Swapping side chains in a minibinder for UPF0235 protein A11Q_525

The target is UPF0235 protein A11Q_525 from Pseudobdellovibrionaceae.

Target sequence: MKLKVLIQPNAKKSEAIGLHDGAVKIKIKAPPVDGAANEALIAFISKTLSIPKKNVTILHGHTGRNKLLEIDYDANVDDVIRLLCQDR

Starting binder: SREEFDERFFKLLDTYSAAIQYFKANGFTDLLARAQAAYEELDDMSKTFETEEEYLEKQEQLDEFKAIVERLQAEGANQ

In silico complex, binder last:
């Protein structure tokens, strides 16, 4: 499945905080430079959905805040958004 | 359509990222600064549209950003 995300780096903790402009807005505990935010984003998705990191790929937007993810996870987008934005 | 807009938007983000990497690797500091500024504006643009007129306006904004990166790339090729 594909998921649009909008990251907000420099957070105290990583958490999804809702929808913005059709993307899931995610606070990321990482600096906004290099691969650090990308690695933290992949780890957050992997941990929250209980899937391997290899199942989470950044397709587009590697250097920006708007990113398109490919997630190898058998669920619809609305269920994934709900899981990301809620306690499990 | 929303899908067509999203495809153009993300492809354009990747085009800017490649240009920025190239300018950074070659020490083209003026081109780098100009590309980074335009990338930030593109990455910050509102993508909300409900009418065909709003959709066409957003597509026109992508055309402008595309023209900018193409000009910067051409300038970089002539360095």
């Amino acid at each position: 499945m594909k998921l649009k995300v909008l990251i907000q780096p420099n957070a105290k903790k990583s958490e999804a905080i809702g929808l913005h402009d059709g993307a899931v807005k995610i606070k990321i505990k990482a600096p906004p430079v290099d691969g650090a935010a990308n690695e933290a984003l992949i780890a957050f998705i992997s941990k929250t959905l209980s899937i391997p990191k290899k199942n989470v790929t950044i397709l587009h937007g590697h250097t920006g805040r708007n990113k398109l993810l490919e997630i190898d996870y058998d669920a619809n987008v609305d269920d994934v958004i709900r899981l990301l934005c809620q306690d499990r | 359509s929303r899908e067509e807009f999203d495809e153009r938007f993300f492809k354009l983000l990747d085009t800017y990222s490649a240009a920025i990497q190239y300018f950074k690797a070659n020490g083209f500091t003026d081109l780098l600064a100009r590309a980074q500024a335009a990338y930030e504006e593109l990455d910050d643009m509102s993508k909300t549209f409900e009418t065909e007129e709003e959709y066409l306006e957003k597509q026109e904004q992508l055309d402008e950003f595309k023209a900018i990166v193409e000009r910067l790339q051409a300038e970089g090729a002539n360095q």

All the structures and outcomes here are computed predictions, and none has been tested in an experiment.

What happens with D14T in the binder's first helix and Y39H in its second? The variant scores far below its parent, the starting design. In the parent, Asp14 hydrogen-bonds to the target's His60 and Gly61 backbone, and Tyr39 to the target's Thr63 and Gly64 backbone. Both replacements have less reach, but the variant cannot be placed reliably, so its contacts are unknown.

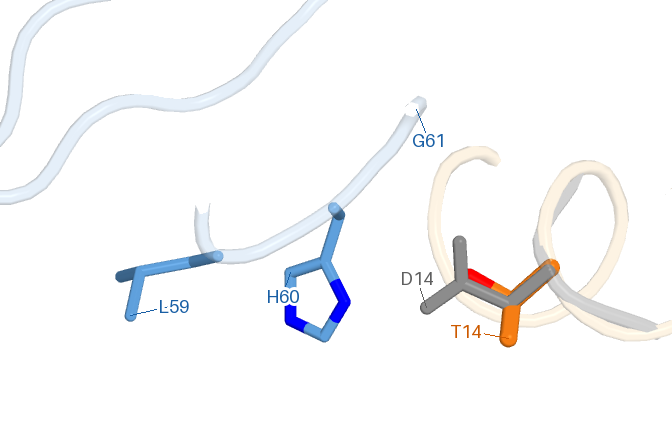
D14T laid onto the parent's pose near target Leu59, His60 and Gly61, with the old side chain gray, the new one orange and target residues blue. In every panel, a dashed line is a polar contact in that particular model; some don't hold up in repeat predictions, and the text doesn't count them.

How do D43L and D44E fare in the second helix? They bring a large predicted loss, with no dependable binding arrangement. Both original aspartates form salt bridges with the target's Arg65, and Asp43 also hydrogen-bonds to that arginine's backbone and to neighboring Asn66. Glutamate keeps the charge, whereas a leucine side chain can make none of these polar bonds.

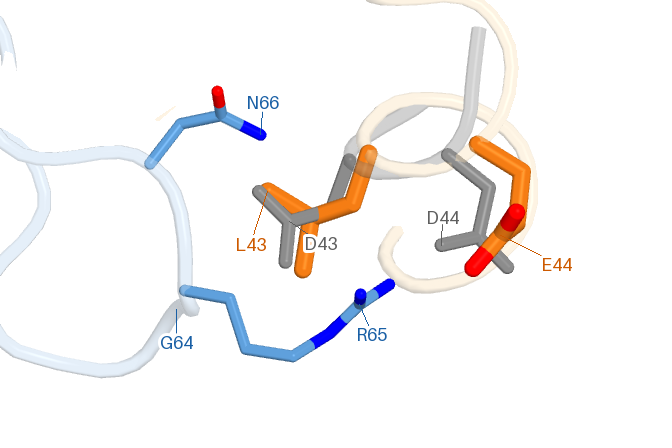
D43L and D44E laid onto the parent's pose beside target Gly64, Arg65 and Asn66.

What about D14N with Y39F? This is a much poorer predicted binder, and its position on the target is uncertain. The swaps largely preserve shape but remove Asp14's charge and Tyr39's hydroxyl, so polar chemistry seems to matter at one or both sites.

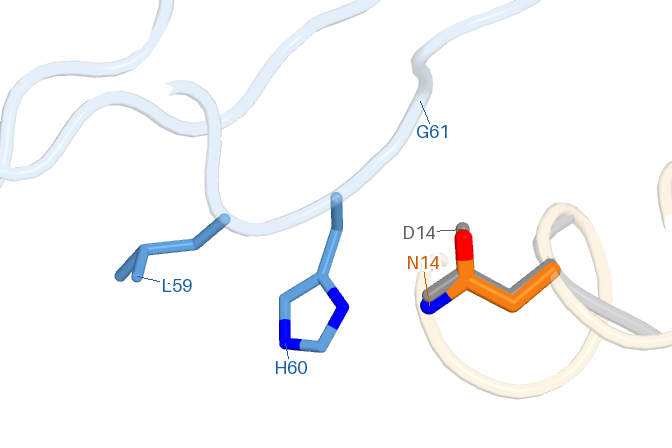
D14N laid onto the parent's pose near target Leu59, His60 and Gly61.

How does Y39H do alongside F10Y in the first helix? The pair scores above the parent and is carried forward. The binder's Tyr10 lies against target Lys4, His60, Lys67 and Leu68 as phenylalanine did, though it loses Asn66. His39 rests on the target's Thr63 without the old hydrogen bonds. Neither swap can claim the gain alone, but histidine's acceptance here suggests that D14T was the trouble in the first trial.

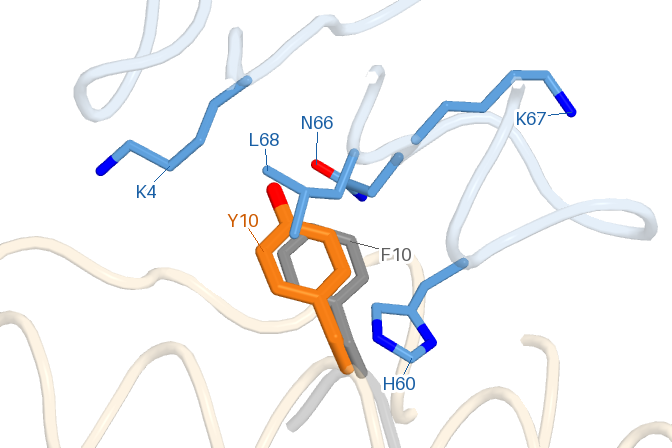
F10Y with target Lys4, His60, Asn66, Lys67 and Leu68.

What do Y10N and D14R do to this new parent? Their predicted effect is strongly negative, and no trustworthy pose emerges. Asparagine cannot cover the target surface that the binder's Tyr10 did, and arginine puts a long, positive side chain where a short acid met the target's His60. Either could explain the result.

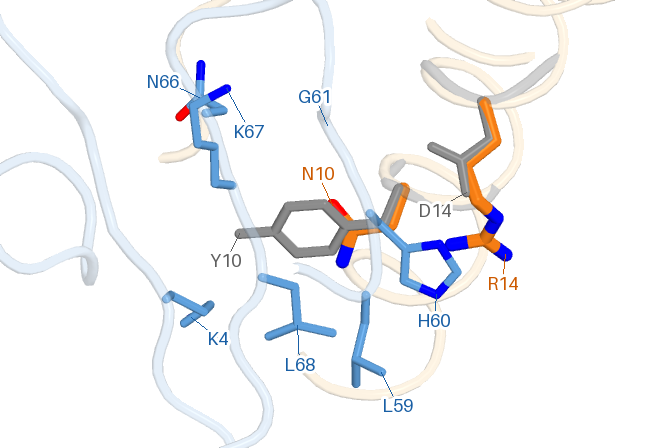
Y10N and D14R laid onto the parent's pose by target Lys4, Leu59, His60, Gly61 and Asn66 through Leu68.

What if D44E is paired with S46K, in the loop after the second helix? The variant scores far below the parent. Where serine only grazed the target's Asp21, Lys46 forms a salt bridge with it and leans on target Asn66. However, Glu44 loses the salt bridge to target Arg65, and the binder's Lys47 lets go of Asp21. The new ion pair apparently does not make up for what is lost.

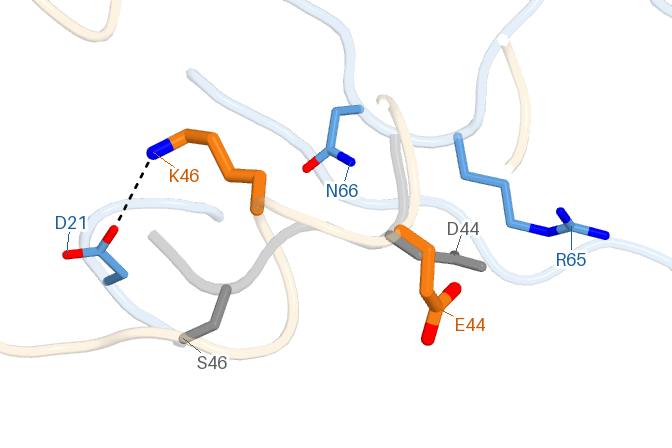
S46K and D44E with target Asp21, Arg65 and Asn66.

What comes of R2K near the binder's N-terminus and K47D in the loop? The pair is predicted to be very harmful, leaving the binder without a credible placement. In the parent, Arg2 sits near the target's like-charged Lys4, while Lys47 touches the target's Asp21 and hydrogen-bonds to it through the backbone. An aspartate at 47 may repel Asp21, though R2K could contribute too.

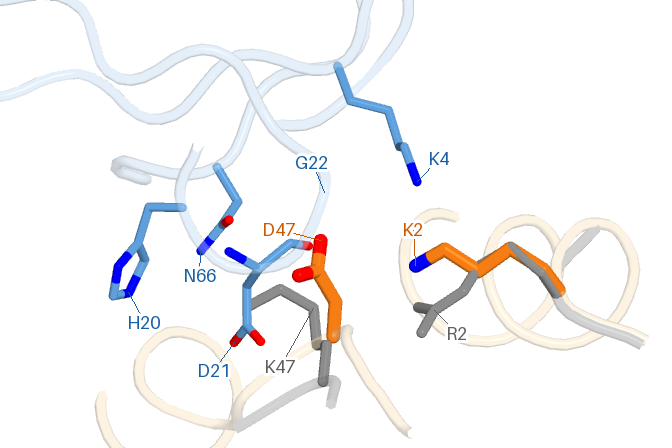
K47D and R2K laid onto the parent's pose near target Lys4, His20, Asp21, Gly22 and Asn66.

And Y10I with D43L, one in each of the first two helices? The result is a steep predicted loss, with no reliable pose to inspect. Isoleucine is hydrophobic but lacks the flat face that the binder's Tyr10 lays against the target's strands. Leucine again removes Asp43's side-chain bonds to target Arg65 and Asn66, a plausible common cause for both variants that carry it.

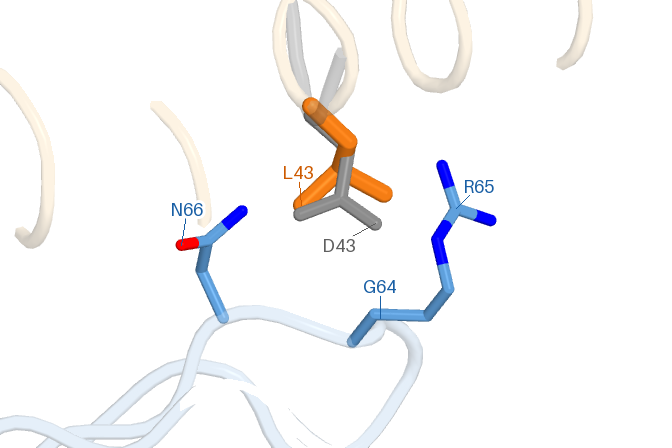
D43L laid onto the parent's pose beside target Gly64, Arg65 and Asn66.

How does the binder respond to D14R and D44L? It becomes a far poorer predicted binder whose placement is unresolved. The swaps take away the acids facing the target's His60 and Arg65 and make the binder more positive, which probably suits this basic surface badly.

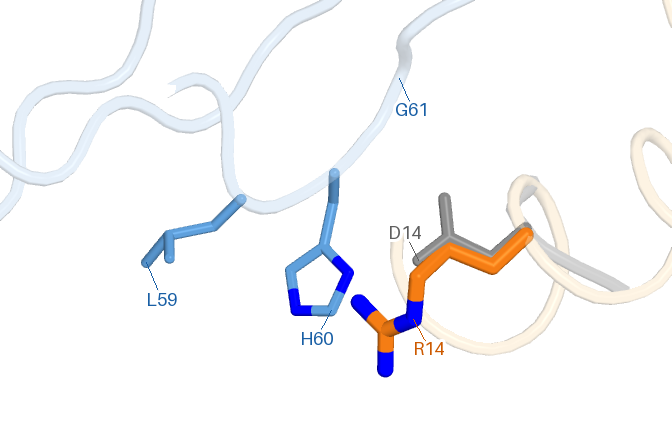
D14R laid onto the parent's pose near target Leu59, His60 and Gly61.

What follows from R2Q and K47I? They are predicted to be harmless, scoring about level with the parent, which stays. Gln2 removes the like charge near target Lys4 and only brushes that residue. Ile47 keeps both the contact and the backbone hydrogen bond with target Asp21, and the binder's Ser46 and Thr48 add contacts there. Position 47 therefore seems not to need a positive charge.

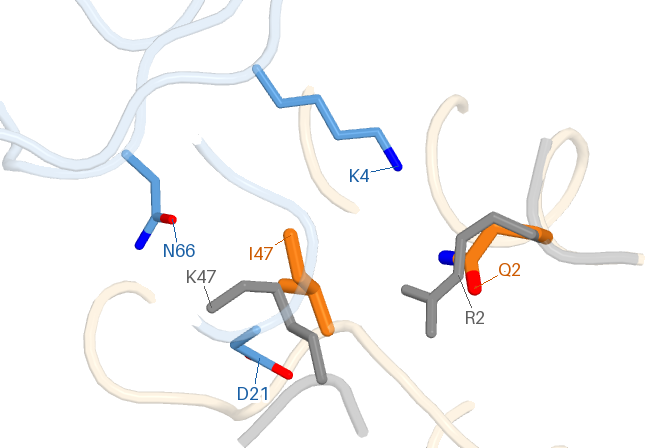
K47I and R2Q with target Lys4, Asp21 and Asn66.

How about R2K with L13E, both in the first helix? The predicted effect is negative. Lys2 makes no lasting contact, and Glu13 merely skims target Gly61, Gly64 and Asn66, the last of which leucine also grazed. Meanwhile the binder's Asp43 loses its contact with Gly64, its salt bridge to target Arg65 and its hydrogen bond to the Asn66 backbone. The added acid may be unsettling that network.

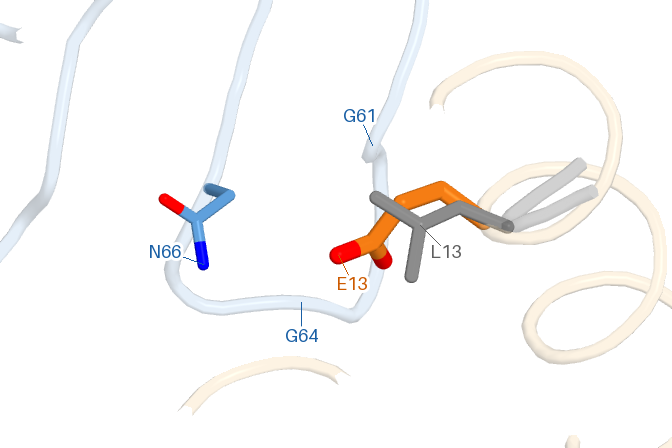
L13E with target Gly61, Gly64 and Asn66.

What happens in the loop with S46G and K47L? This is a predicted gain, and the variant becomes the parent. Both positions turn from the target's Asp21 toward its Asn66, which Gly46 touches lightly and Leu47 lies against. The binder's Thr48 trades a hydrogen bond to Asp21 for packing against it and target His20, while the binder's Arg2 gains a salt bridge to Asp21. Glycine's flexibility may let the loop resettle, but the swaps were not tried separately.

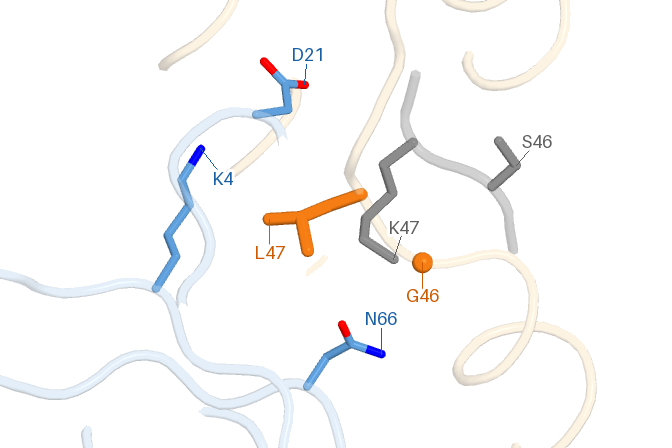
K47L and S46G with target Lys4, Asp21 and Asn66.

What do F9S and D14N do in the first helix? They score far below the parent and yield no convincing pose. Serine removes the ring with which the binder's Phe9 covers target Asn66, and asparagine neutralizes the acid beside target His60. Every variant that replaces Asp14 has fared this way, though each carried a second swap.

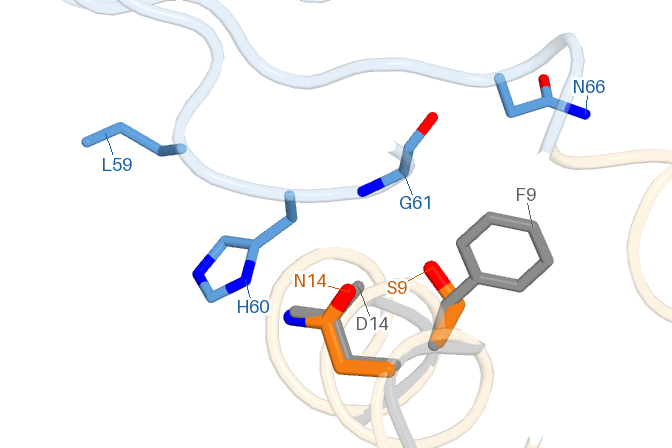
D14N and F9S laid onto the parent's pose near target Leu59, His60, Gly61 and Asn66.

What is the effect of D6L in the first helix and E40K in the second? They are predicted to be very harmful. In the parent, Asp6 forms a salt bridge with target Lys4, and Glu40 with target Arg65. Leu6 scarcely reaches Lys4, Lys40 holds no contact, and the binder's Arg2 loses its bridge to target Asp21 as the loop contacts shift. Lost charge pairing is the likely explanation.

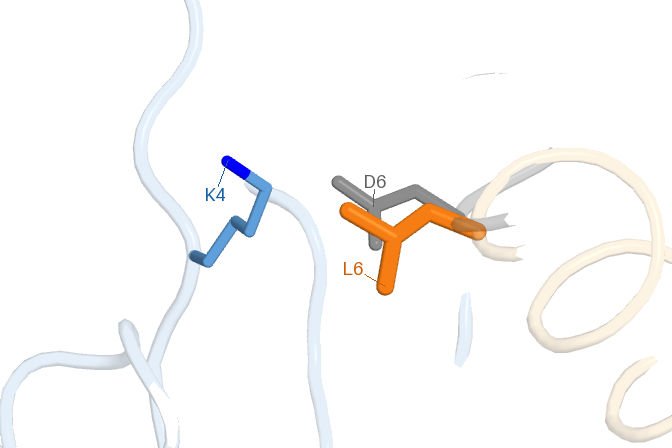
D6L with target Lys4.

How do E7L and I20M fare, also in the first helix? They make a better predicted binder, which takes over as the parent. Neither original residue had a stable contact with the target. Now Leu7 just reaches the target's His60 and Met20 its Thr63, touches too light to explain the gain clearly.

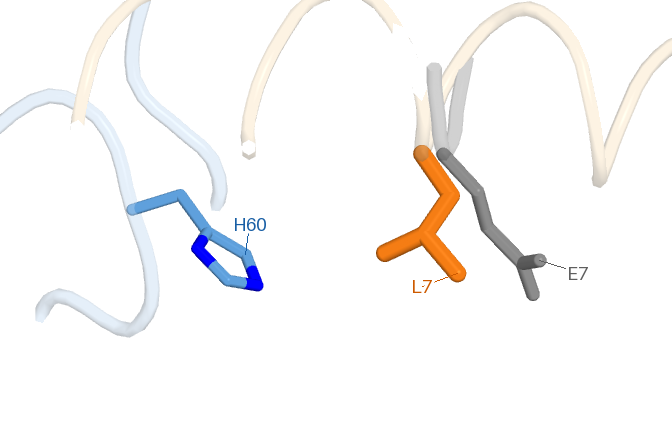
E7L with target His60.

What about Y10F together with E40D? The predicted effect is neutral, and the parent stays. The binder's Phe10 loses the hydrogen bond that tyrosine makes in this parent to the target's Lys67 backbone, but it still lies against target His60, Lys67 and Leu68 and adds Asn66. The shorter Asp40 loses the salt bridge to target Arg65, while the binder's Asp6 packs against target Lys4. Neither lost bond appears essential.

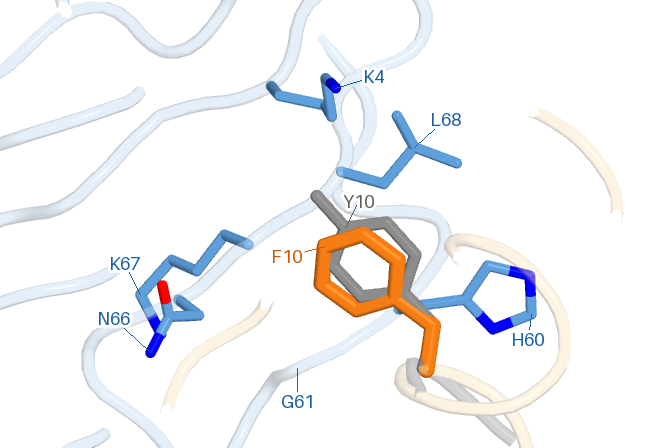
Y10F with target Lys4, His60, Gly61, Asn66, Lys67 and Leu68.

The best design overall carries E7L, F10Y, I20M, Y39H, S46G and K47L. It scores far above the starting binder, and its interface is predicted with confidence.

Final binder: SREEFDLRFYKLLDTYSAAMQYFKANGFTDLLARAQAAHEELDDMGLTFETEEEYLEKQEQLDEFKAIVERLQAEGANQ

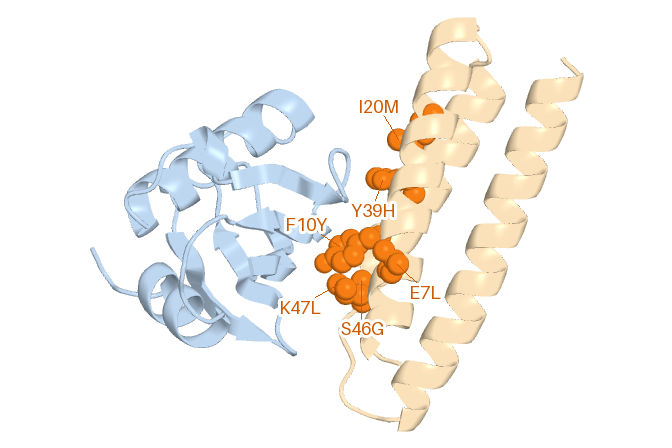
The whole final complex, with the target pale blue, the binder pale orange and the side chains that differ from the start as orange spheres.

Because the swaps came in pairs, the lessons for single positions are inferences. The predictions favor a binder that meets the target's basic surface with well-placed acids: Asp6 at target Lys4, Asp14 at target His60 and Gly61, and Asp43 and Asp44 at target Arg65, with Asp43 also bonding to Asn66. They favor an aromatic ring at binder position 10, tyrosine or phenylalanine, across target His60, Lys67 and Leu68, and keeping the binder's Phe9 over Asn66. The target's Thr63 takes hydrogen bonds from the binder's Ser17 and His39. In the binder's loop, Gly46 with a hydrophobic Leu47 does well, with Thr48 against target His20 and Asp21.

The predictions argue against replacing those four aspartates, even with near relatives such as asparagine at 14 or glutamate at 44. They also disfavor losing the ring at 9 or 10, adding an acid at 13 or 47, and placing a positive side chain at 14, 40 or 46.